The target is a response regulator transcription factor from Chloroflexota, possibly a single domain of it.

Target sequence: MVTTRNRNGFEADLSEGDSKLEGEPIHVLMVDDHELMRQAYGTLLGEDPGIEVVGLAGDGQQGVTMAAKLQPDVIIMDGRMPRMNGVDAARIIRDSQPDIGIVLLSAFDDDEFVRDFLAGDPKGKAYMLKQSLTTLPDLIQAIRDVSEGKTVLAPPIVAKLAGAGNSPESAFLAELTEREREVLDCMARGLNNAAIAEELFIQPRTVERHIGSIFSKMRLQQQPMAHARVNAVLAYLEDTGRLKSGRATDEN

Starting binder sequence: MSYRLRFANGSIIVTDERELREGMRELFERAFSGPSSRPLKITRSPDNPNTVYVSYEDSDRPLIEIEALDGKPIDIRRLFPPRRRR

Here is the predicted structure of the unmutated complex.
């Protein structure tokens, strides 16, 4: 049996892929400093046969420690916690375990908090709103989506980020050269400019030139560089079918 | 007044009845909010009036067991007030 080494659920089938097979649940770590809600969500999520709650952590640091020990597939992370907020905890966890999916539950829709969460590698991250906008079925679907490497944003967050961009950036993706698309793909994987230069065997200043050209072609050069970078990556994820709008409860 | 809550993952003590009531309201709102939500029910233990269970309506297996530690019967209407409108 090889399921413990690569999280493959194979018993009779020897396929060696990284994707989970039917019959093995998604291992979830719940991180929230509100004890009652932490226990309640752990119990309710555990009722889904596709989910196994492997741990409950009461703060961001405990979340970091338990993520290293338990190696979950997905972490549900409260956005606001004392001493170490959910964005900082997510960054620390993803630095050492880049394939862990993270669902951030936040009471905020602050643009900087959202962009800080998505910075680096947005793959396998969901930003959900804690209030009445997210039901339990929505949360379960977000867990599945981030376990598959998708980016999921609550609809109000999508609306705010799309309004900041204000143009159909996906239409401009066709204007990128093959090299520029390779650079953009590296950006979407969370590589910084030095890592992109190493990956593509080019000089760092050549990477900077390509990024400037990408922003010019996508009409993003009027924005701060960090925001232009996030908007370019979001457009790329949308074009490749890897960005989903989470279904909140505000429609009924 | 103090309550012991038992979940599948462990148990907790809640010493503030207001926090318990508000936490249960939030939980029930999330469980009942969407079109796919399963209804919850609250039942009293037949043997122990100081104990109530939260479960899905279609199941007898408790999700949460709530025990009043003073041994007195739980006032279900007080802990689980009706849903607020709007």
């Amino acid at each position: 049996m090889v399921t413990t080494r690569n999280r493959n659920g194979f018993e009779a089938d020897l396929s060696e892929g990284d994707s989970k097979l039917e019959g093995e649940p998604i291992h979830v770590l719940m991180v929230d400093d509100h004890e009652l809600m932490r226990q309640a969500y752990g119990t309710l999520l555990g009722e889904d046969p596709g989910i196994e709650v492997v741990g409950l952590a009461g703060d961001g640091q405990q979340g970091v420690t338990m993520a290293a020990k338990l190696q979950p597939d997905v972490i549900i992370m409260d956005g606001r916690m004392p001493r170490m907020n959910g964005v900082d905890a997510a960054r620390i966890i993803r630095d050492s375990q880049p394939d862990i999916g993270i669902v951030l539950l936040s009471a905020f829709d602050d643009d900087e908090f959202v962009r800080d969460f998505l910075a680096g590698d947005p793959k396998g991250k969901a930003y959900m709103l804690k209030q009445s906008l997210t039901t339990l079925p929505d949360l379960i679907q977000a867990i599945r989506d981030v376990s598959e490497g998708k980016t999921v944003l609550a609809p109000p967050i999508v609306a705010k980020l799309a309004g900041a961009g204000n143009s159909p950036e996906s239409a401009f993706l066709a204007e990128l050269t093959e090299r520029e698309r390779e650079v953009l793909d590296c950006m979407a994987r969370g590589l910084n400019n030095a890592a992109i230069a190493e990956e593509l065997f080019i000089q760092p200043r050549t990477v900077e030139r390509h990024i400037g050209s990408i922003f010019s072609k996508m009409r993003l050069q009027q924005q701060p560089m960090a925001h232009a970078r996030v908007n370019a990556v979001l457009a790329y994820l949308e074009d490749t079918g890897r960005l989903k709008s989470g279904r909140a409860t505000d429609e009924n | 007044m103090s309550y012991r809550l038992r979940f599948a993952n462990g148990s907790i003590i809640v010493t503030d009845e207001r926090e318990l009531r508000e936490g249960m309201r939030e939980l029930f709102e999330r469980a009942f909010s969407g079109p796919s939500s399963r209804p919850l029910k609250i039942t009293r233990s037949p043997d122990n009036p100081n104990t109530v269970y939260v479960s899905y309506e279609d199941s007898d297996r408790p999700l949460i067991e709530i025990e009043a530690l003073d041994g007195k019967p739980i006032d279900i209407r007080r802990l689980f007030p009706p849903r607020r409108r709007r």

All structures and binding outcomes here are computed predictions, and none has been checked by experiment.

## Design 1: Asn9Tyr

Once Asn9Tyr was in the binder, predicted affinity was higher. In its loop, asparagine had touched only the target's Leu56, whereas tyrosine lay against Gly42, Thr43, Val53 and Leu56. Neighbouring binder Ala8 also settled against Thr43 and formed a backbone hydrogen bond to it. The broad ring probably covered this largely nonpolar patch better than a small amide could. This design became the current lead.

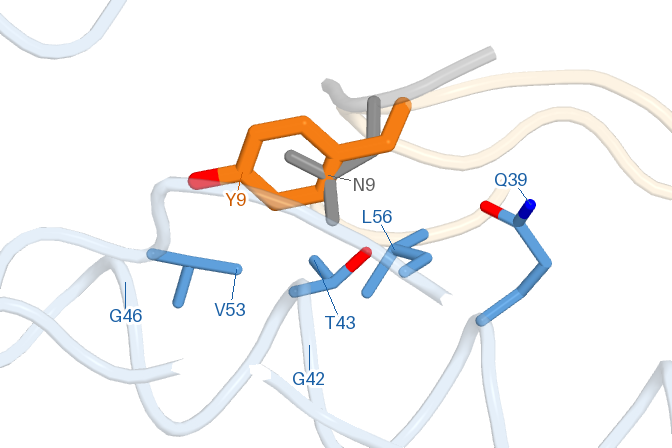
Asn9Tyr beside target Gly42, Thr43, Val53 and Leu56, with the old side chain gray, the new one orange and target residues blue. Here and below, any dashes link polar atoms that lie close in one sampled model; a bond that most other predictions lack is treated as absent in the text.

## Design 2: Phe7Tyr

Given Phe7Tyr, the design was expected to fall far short of the current lead in binding. On the binder's first strand, phenylalanine had rested on target Gln39 and Ala40. Tyrosine kept those contacts and added a hydrogen bond to the backbone of target Leu36. The site may have had little tolerance for the extra hydroxyl, even with a bonding partner available.

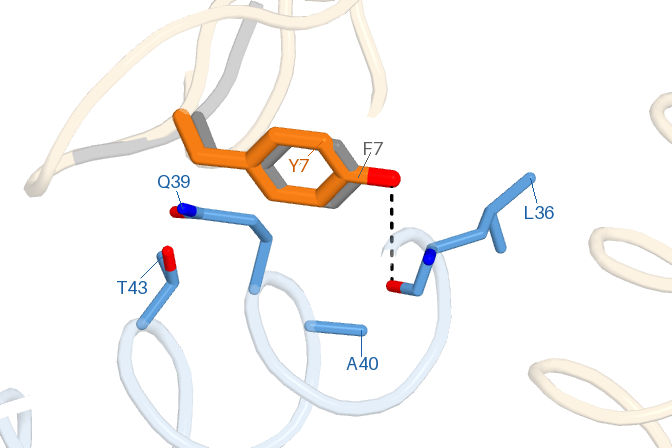
Phe7Tyr near target Leu36, Gln39 and Ala40.

## Design 3: Leu5Ala

Relative to the current lead, Leu5Ala was predicted to bind about the same. Shortening this first-strand side chain removed its contact with target Leu36, but binder Leu20 now met that residue, perhaps making up the difference. The edit was not kept.

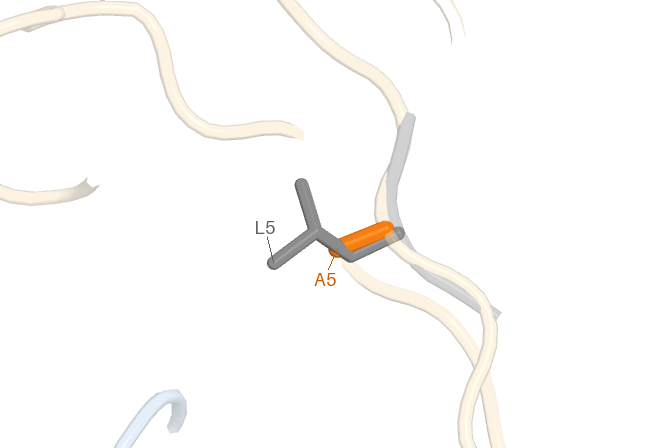
Leu5Ala, with the old binder laid onto the new pose and no target residue close enough to draw.

## Design 4: Phe7Gln

With Phe7Gln in place, modelled affinity was far lower. Where the ring had lain on target Gln39 and Ala40, glutamine touched Gln39 and Thr43 and hydrogen-bonded to Thr43 and the Ala40 backbone. Binder Ala8 lost both its packing and its bond to Thr43. Polar groups give up bonds to water when buried, so the new bonds probably could not repay these losses.

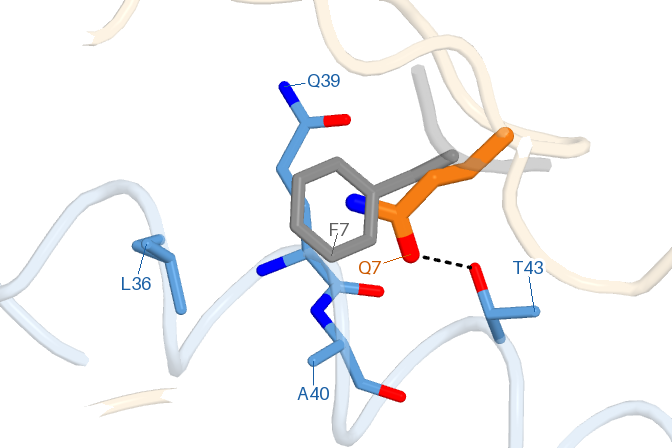
Phe7Gln near target Gln39, Ala40 and Thr43.

## Design 5: Tyr9Ser

Given Tyr9Ser, the design was expected to bind less well than the current lead. Serine hydrogen-bonded to target Gln39 but gave up the ring's contacts with Gly42, Thr43, Val53 and Leu56. The binder shifted, bringing its Ile12 against target Gln39 and its Leu27 against Met37. Meanwhile, binder Ala8 stopped packing against target Thr43, and binder Arg30 lost its bond to the target's Thr134 backbone. Serine was apparently too small to cover the patch.

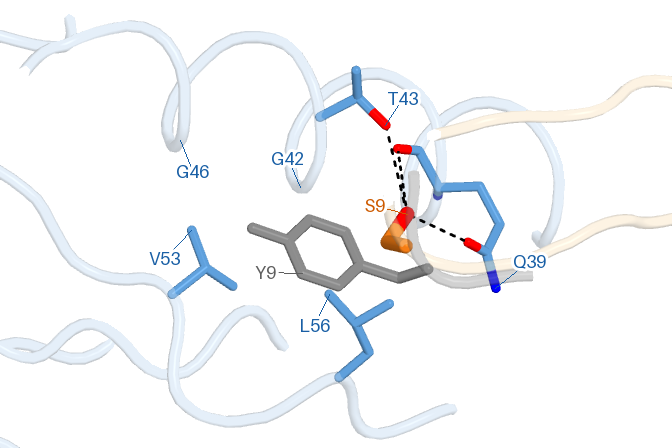
Tyr9Ser among target Gln39, Gly42, Thr43, Val53 and Leu56.

## Design 6: Phe7Ile

Relative to the current lead, Phe7Ile was predicted to bind far worse. No reliable pose emerged, so its contacts could not be interpreted. Isoleucine is hydrophobic but branched near the backbone, which suggests that the site on target Gln39 and Ala40 depended on phenylalanine's flat shape or reach as well.

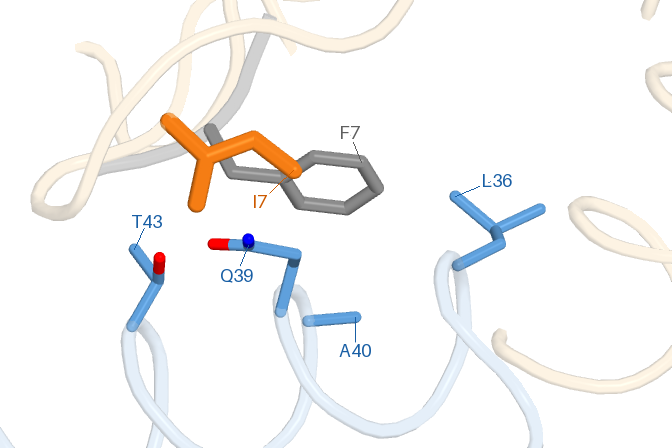
Phe7Ile with target Leu36, Gln39, Ala40 and Thr43.

## Design 7: Tyr9Trp

Once Tyr9Trp was introduced, predicted affinity dropped sharply. Tryptophan kept contact with target Val53 and Leu56 and added Val54 and Gly55, but left Gly42 and Thr43 on the target's helix. Tyrosine had bridged that helix and the strand beside it, and the larger double ring seemed unable to fit the same way.

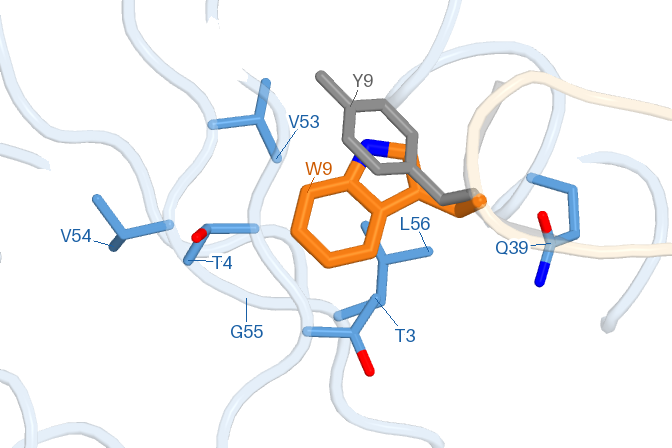
Tyr9Trp beside target Val53, Val54, Gly55 and Leu56, with the old binder laid onto the new pose.

## Design 8: Met24Phe

Given Met24Phe, the design was expected to roughly equal the current lead in binding. From the binder's first helix, methionine had only grazed target Leu36, while phenylalanine made fuller contact. That contact was perhaps too peripheral to matter, and the edit was not kept.

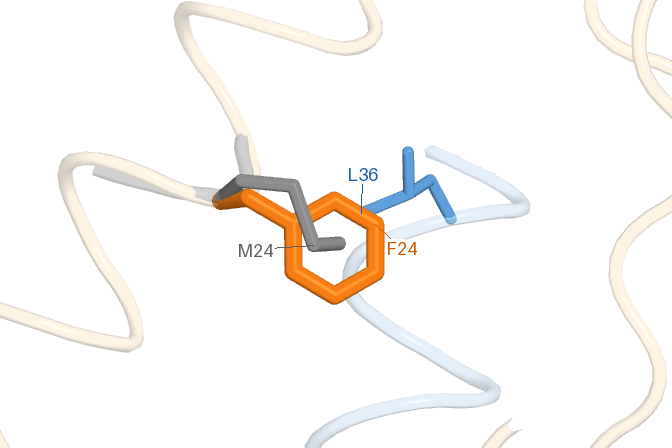
Met24Phe beside target Leu36.

## Design 9: Phe7His

Relative to the current lead, Phe7His was predicted to bind much more weakly. The placement of the binder was too uncertain to show what replaced the contacts with target Gln39 and Ala40. Histidine is flat but smaller and more polar than phenylalanine. Together with the tyrosine, glutamine and isoleucine designs, this pointed to a need for a fully nonpolar ring.

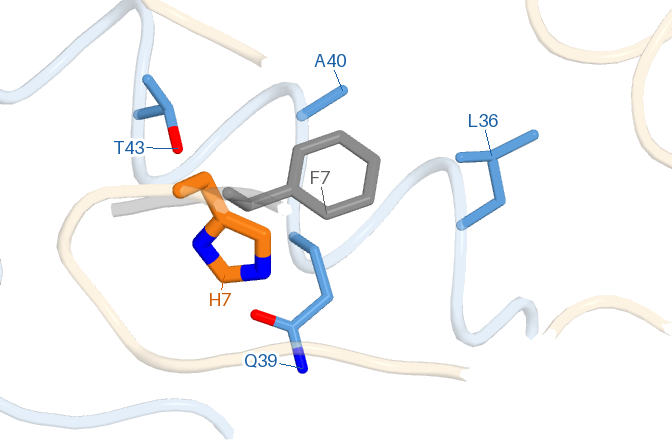
Phe7His with target Leu36, Gln39, Ala40 and Thr43.

## Design 10: Glu26Ser

With Glu26Ser in the sequence, computed affinity was lower. Glutamate, on the binder's first helix, had leaned on target Met37 and hydrogen-bonded to Tyr41. Serine lost the bond and only brushed Met37. It probably lacked what glutamate offered, a chain long enough to pack, ending in a charged group.

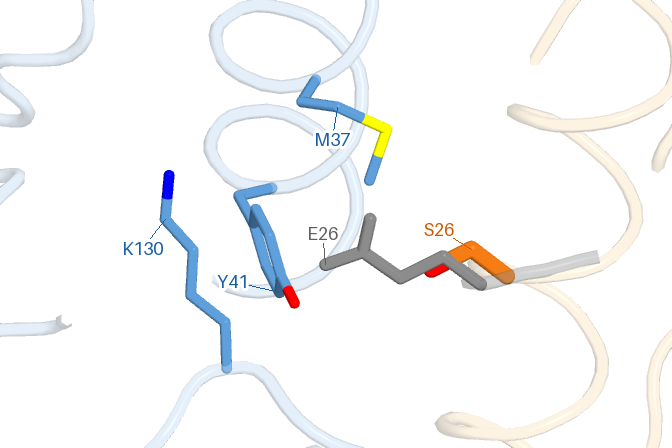
Glu26Ser near target Met37, Tyr41 and Lys130.

## Design 11: Leu63Val

Given Leu63Val, the design was expected to match the current lead fairly closely in binding. On the binder's fifth strand, both residues rested against target Glu47, so the shorter side chain appeared sufficient. With no predicted gain, leucine stayed.

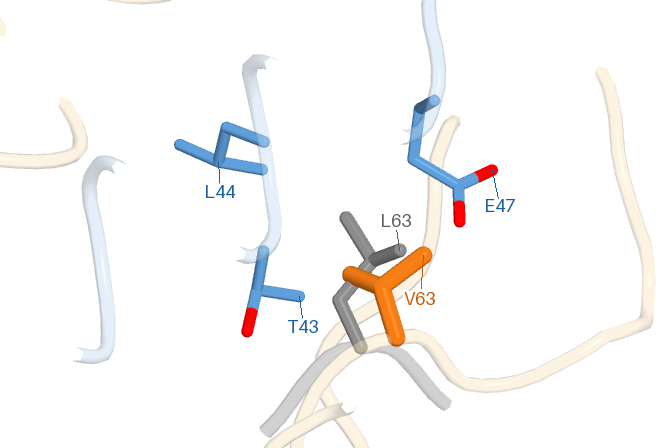
Leu63Val near target Thr43, Leu44 and Glu47.

## Design 12: Gly23Phe

Relative to the current lead, Gly23Phe was predicted to bind better. Glycine, in the binder's first helix, had scarcely reached target Leu36 and Met37. Phenylalanine pressed against both and against Ala40, probably filling a gap over this hydrophobic surface.

The surroundings changed too. Binder Val14 and Glu19 met target Leu36, and binder Ile12 met Gln39. Binder Leu27 left target Ala40 and Leu44, and binder Arg30 lost its hydrogen bond to Tyr41. This design, which retained Asn9Tyr, became the current lead.

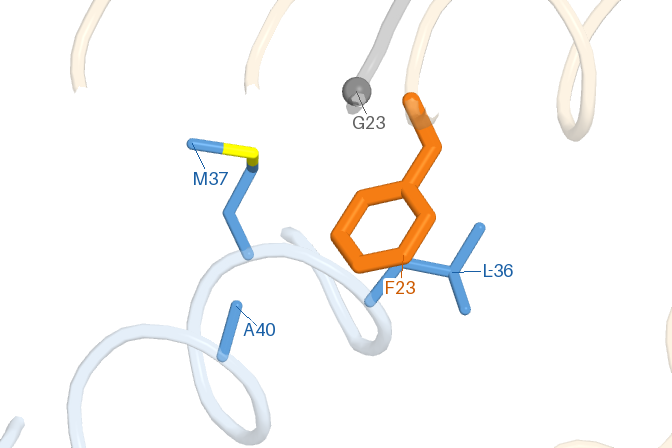
Gly23Phe against target Leu36, Met37 and Ala40.

## Design 13: Glu26Met

Once Glu26Met was in place, predicted affinity was lower. In the current lead, glutamate touched only target Met37, and methionine did likewise. Farther along the binder, however, Ala31 lost its backbone hydrogen bond with target Leu136, and Phe32 lost contact with the same residue. Length alone evidently did not replace glutamate, though the contacts did not explain how the edit disturbed that loop.

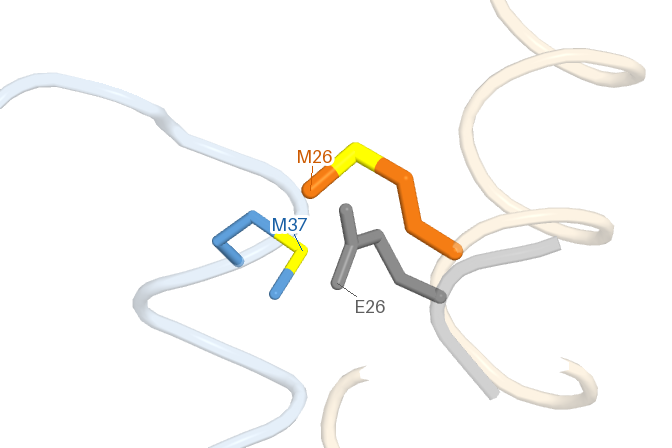
Glu26Met beside target Met37.

## Design 14: Glu19Gly

Given Glu19Gly, the design was expected to fall short of the current lead in binding. Glutamate had touched target Leu36, while glycine made no lasting contact. Binder Phe32 also came away from target Met37, Ala40 and Tyr41. Glycine tends to destabilize helices, so it may have loosened the binder's first helix and the loop that follows.

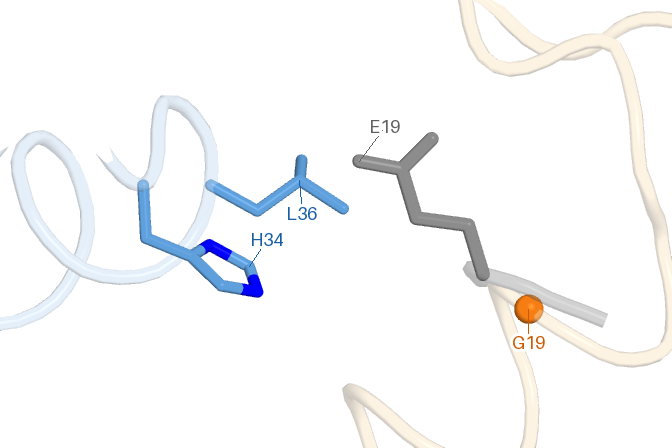
Glu19Gly near target His34 and Leu36.

## Design 15: Arg30Leu

Relative to the current lead, Arg30Leu was predicted to bind about equally well. Arginine, late in the binder's first helix, no longer had a consistent contact. In a shifted pose, leucine nestled against target Tyr41, Leu44, Thr135 and Leu136 and formed a backbone hydrogen bond with Leu136, while binder Ser33 met Thr135. But binder Ala31 lost its own bond to Leu136, and binder Phe32 left target Met37 and Ala40. Gains and losses apparently cancelled, and the edit was not kept.

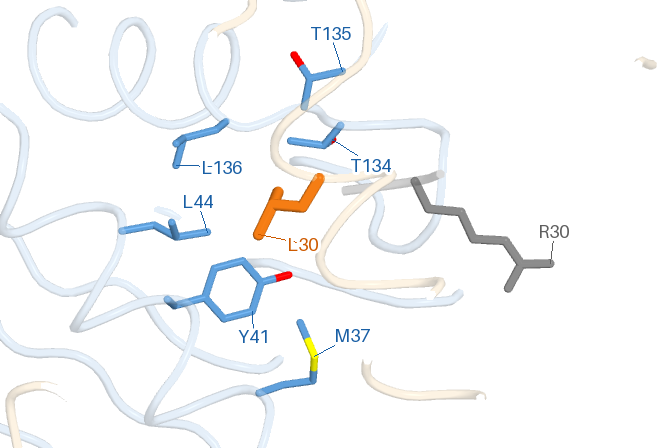
Arg30Leu near target Tyr41, Leu44, Thr135 and Leu136, with the old binder laid onto the new pose.

## Design 16: Ser36Tyr

With Ser36Tyr in the sequence, modelled affinity was lower. Serine, in a binder loop, had sat against target Pro137, which tyrosine hardly touched. Aromatic rings often stack well on proline, but this one may have been too bulky to take up a suitable position.

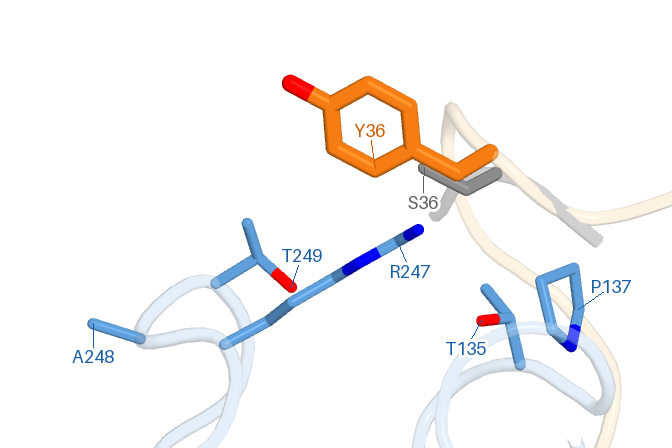
Ser36Tyr near target Thr135 and Pro137.

## What the target wants from a binder

The best design overall was design 12, carrying Asn9Tyr and Gly23Phe. It had a confidently modelled interface and was predicted to bind far better than the starting binder.

Its sequence: MSYRLRFAYGSIIVTDERELREFMRELFERAFSGPSSRPLKITRSPDNPNTVYVSYEDSDRPLIEIEALDGKPIDIRRLFPPRRRR

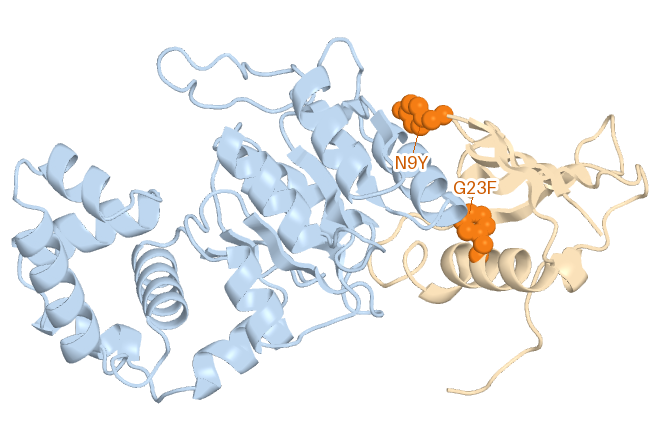
The whole final complex, with the target pale blue, the binder pale orange and the side chains changed by Asn9Tyr and Gly23Phe as orange spheres.

The predictions favored well-fitted aromatic rings along the target helix from Glu35 to Glu47. Binder position 7 needed phenylalanine, over target Leu36, Gln39 and Ala40. Position 9 did best with tyrosine, spanning target Gly42 and Thr43 to Val53 and Leu56. Position 23 gained from phenylalanine over target Leu36, Met37 and Ala40. Binder Phe32, though never edited, covered target Met37, Ala40, Tyr41, Leu44 and Leu136.

Around these rings, the modelled binder's backbone formed hydrogen bonds from Ala8 to target Thr43, Gly10 to Gln39 and Ala31 to Leu136, and its Arg61 made a salt bridge with target Glu47. The predictions also favored keeping glutamate at binder positions 19 and 26 and serine at 36, while positions 5, 24, 30 and 63 tolerated the edits tried.

They argued against trading ring packing for side-chain hydrogen bonds, placing glycine at helical position 19, and adding bulk where it seemed not to fit, as with tryptophan at 9 or tyrosine at 36.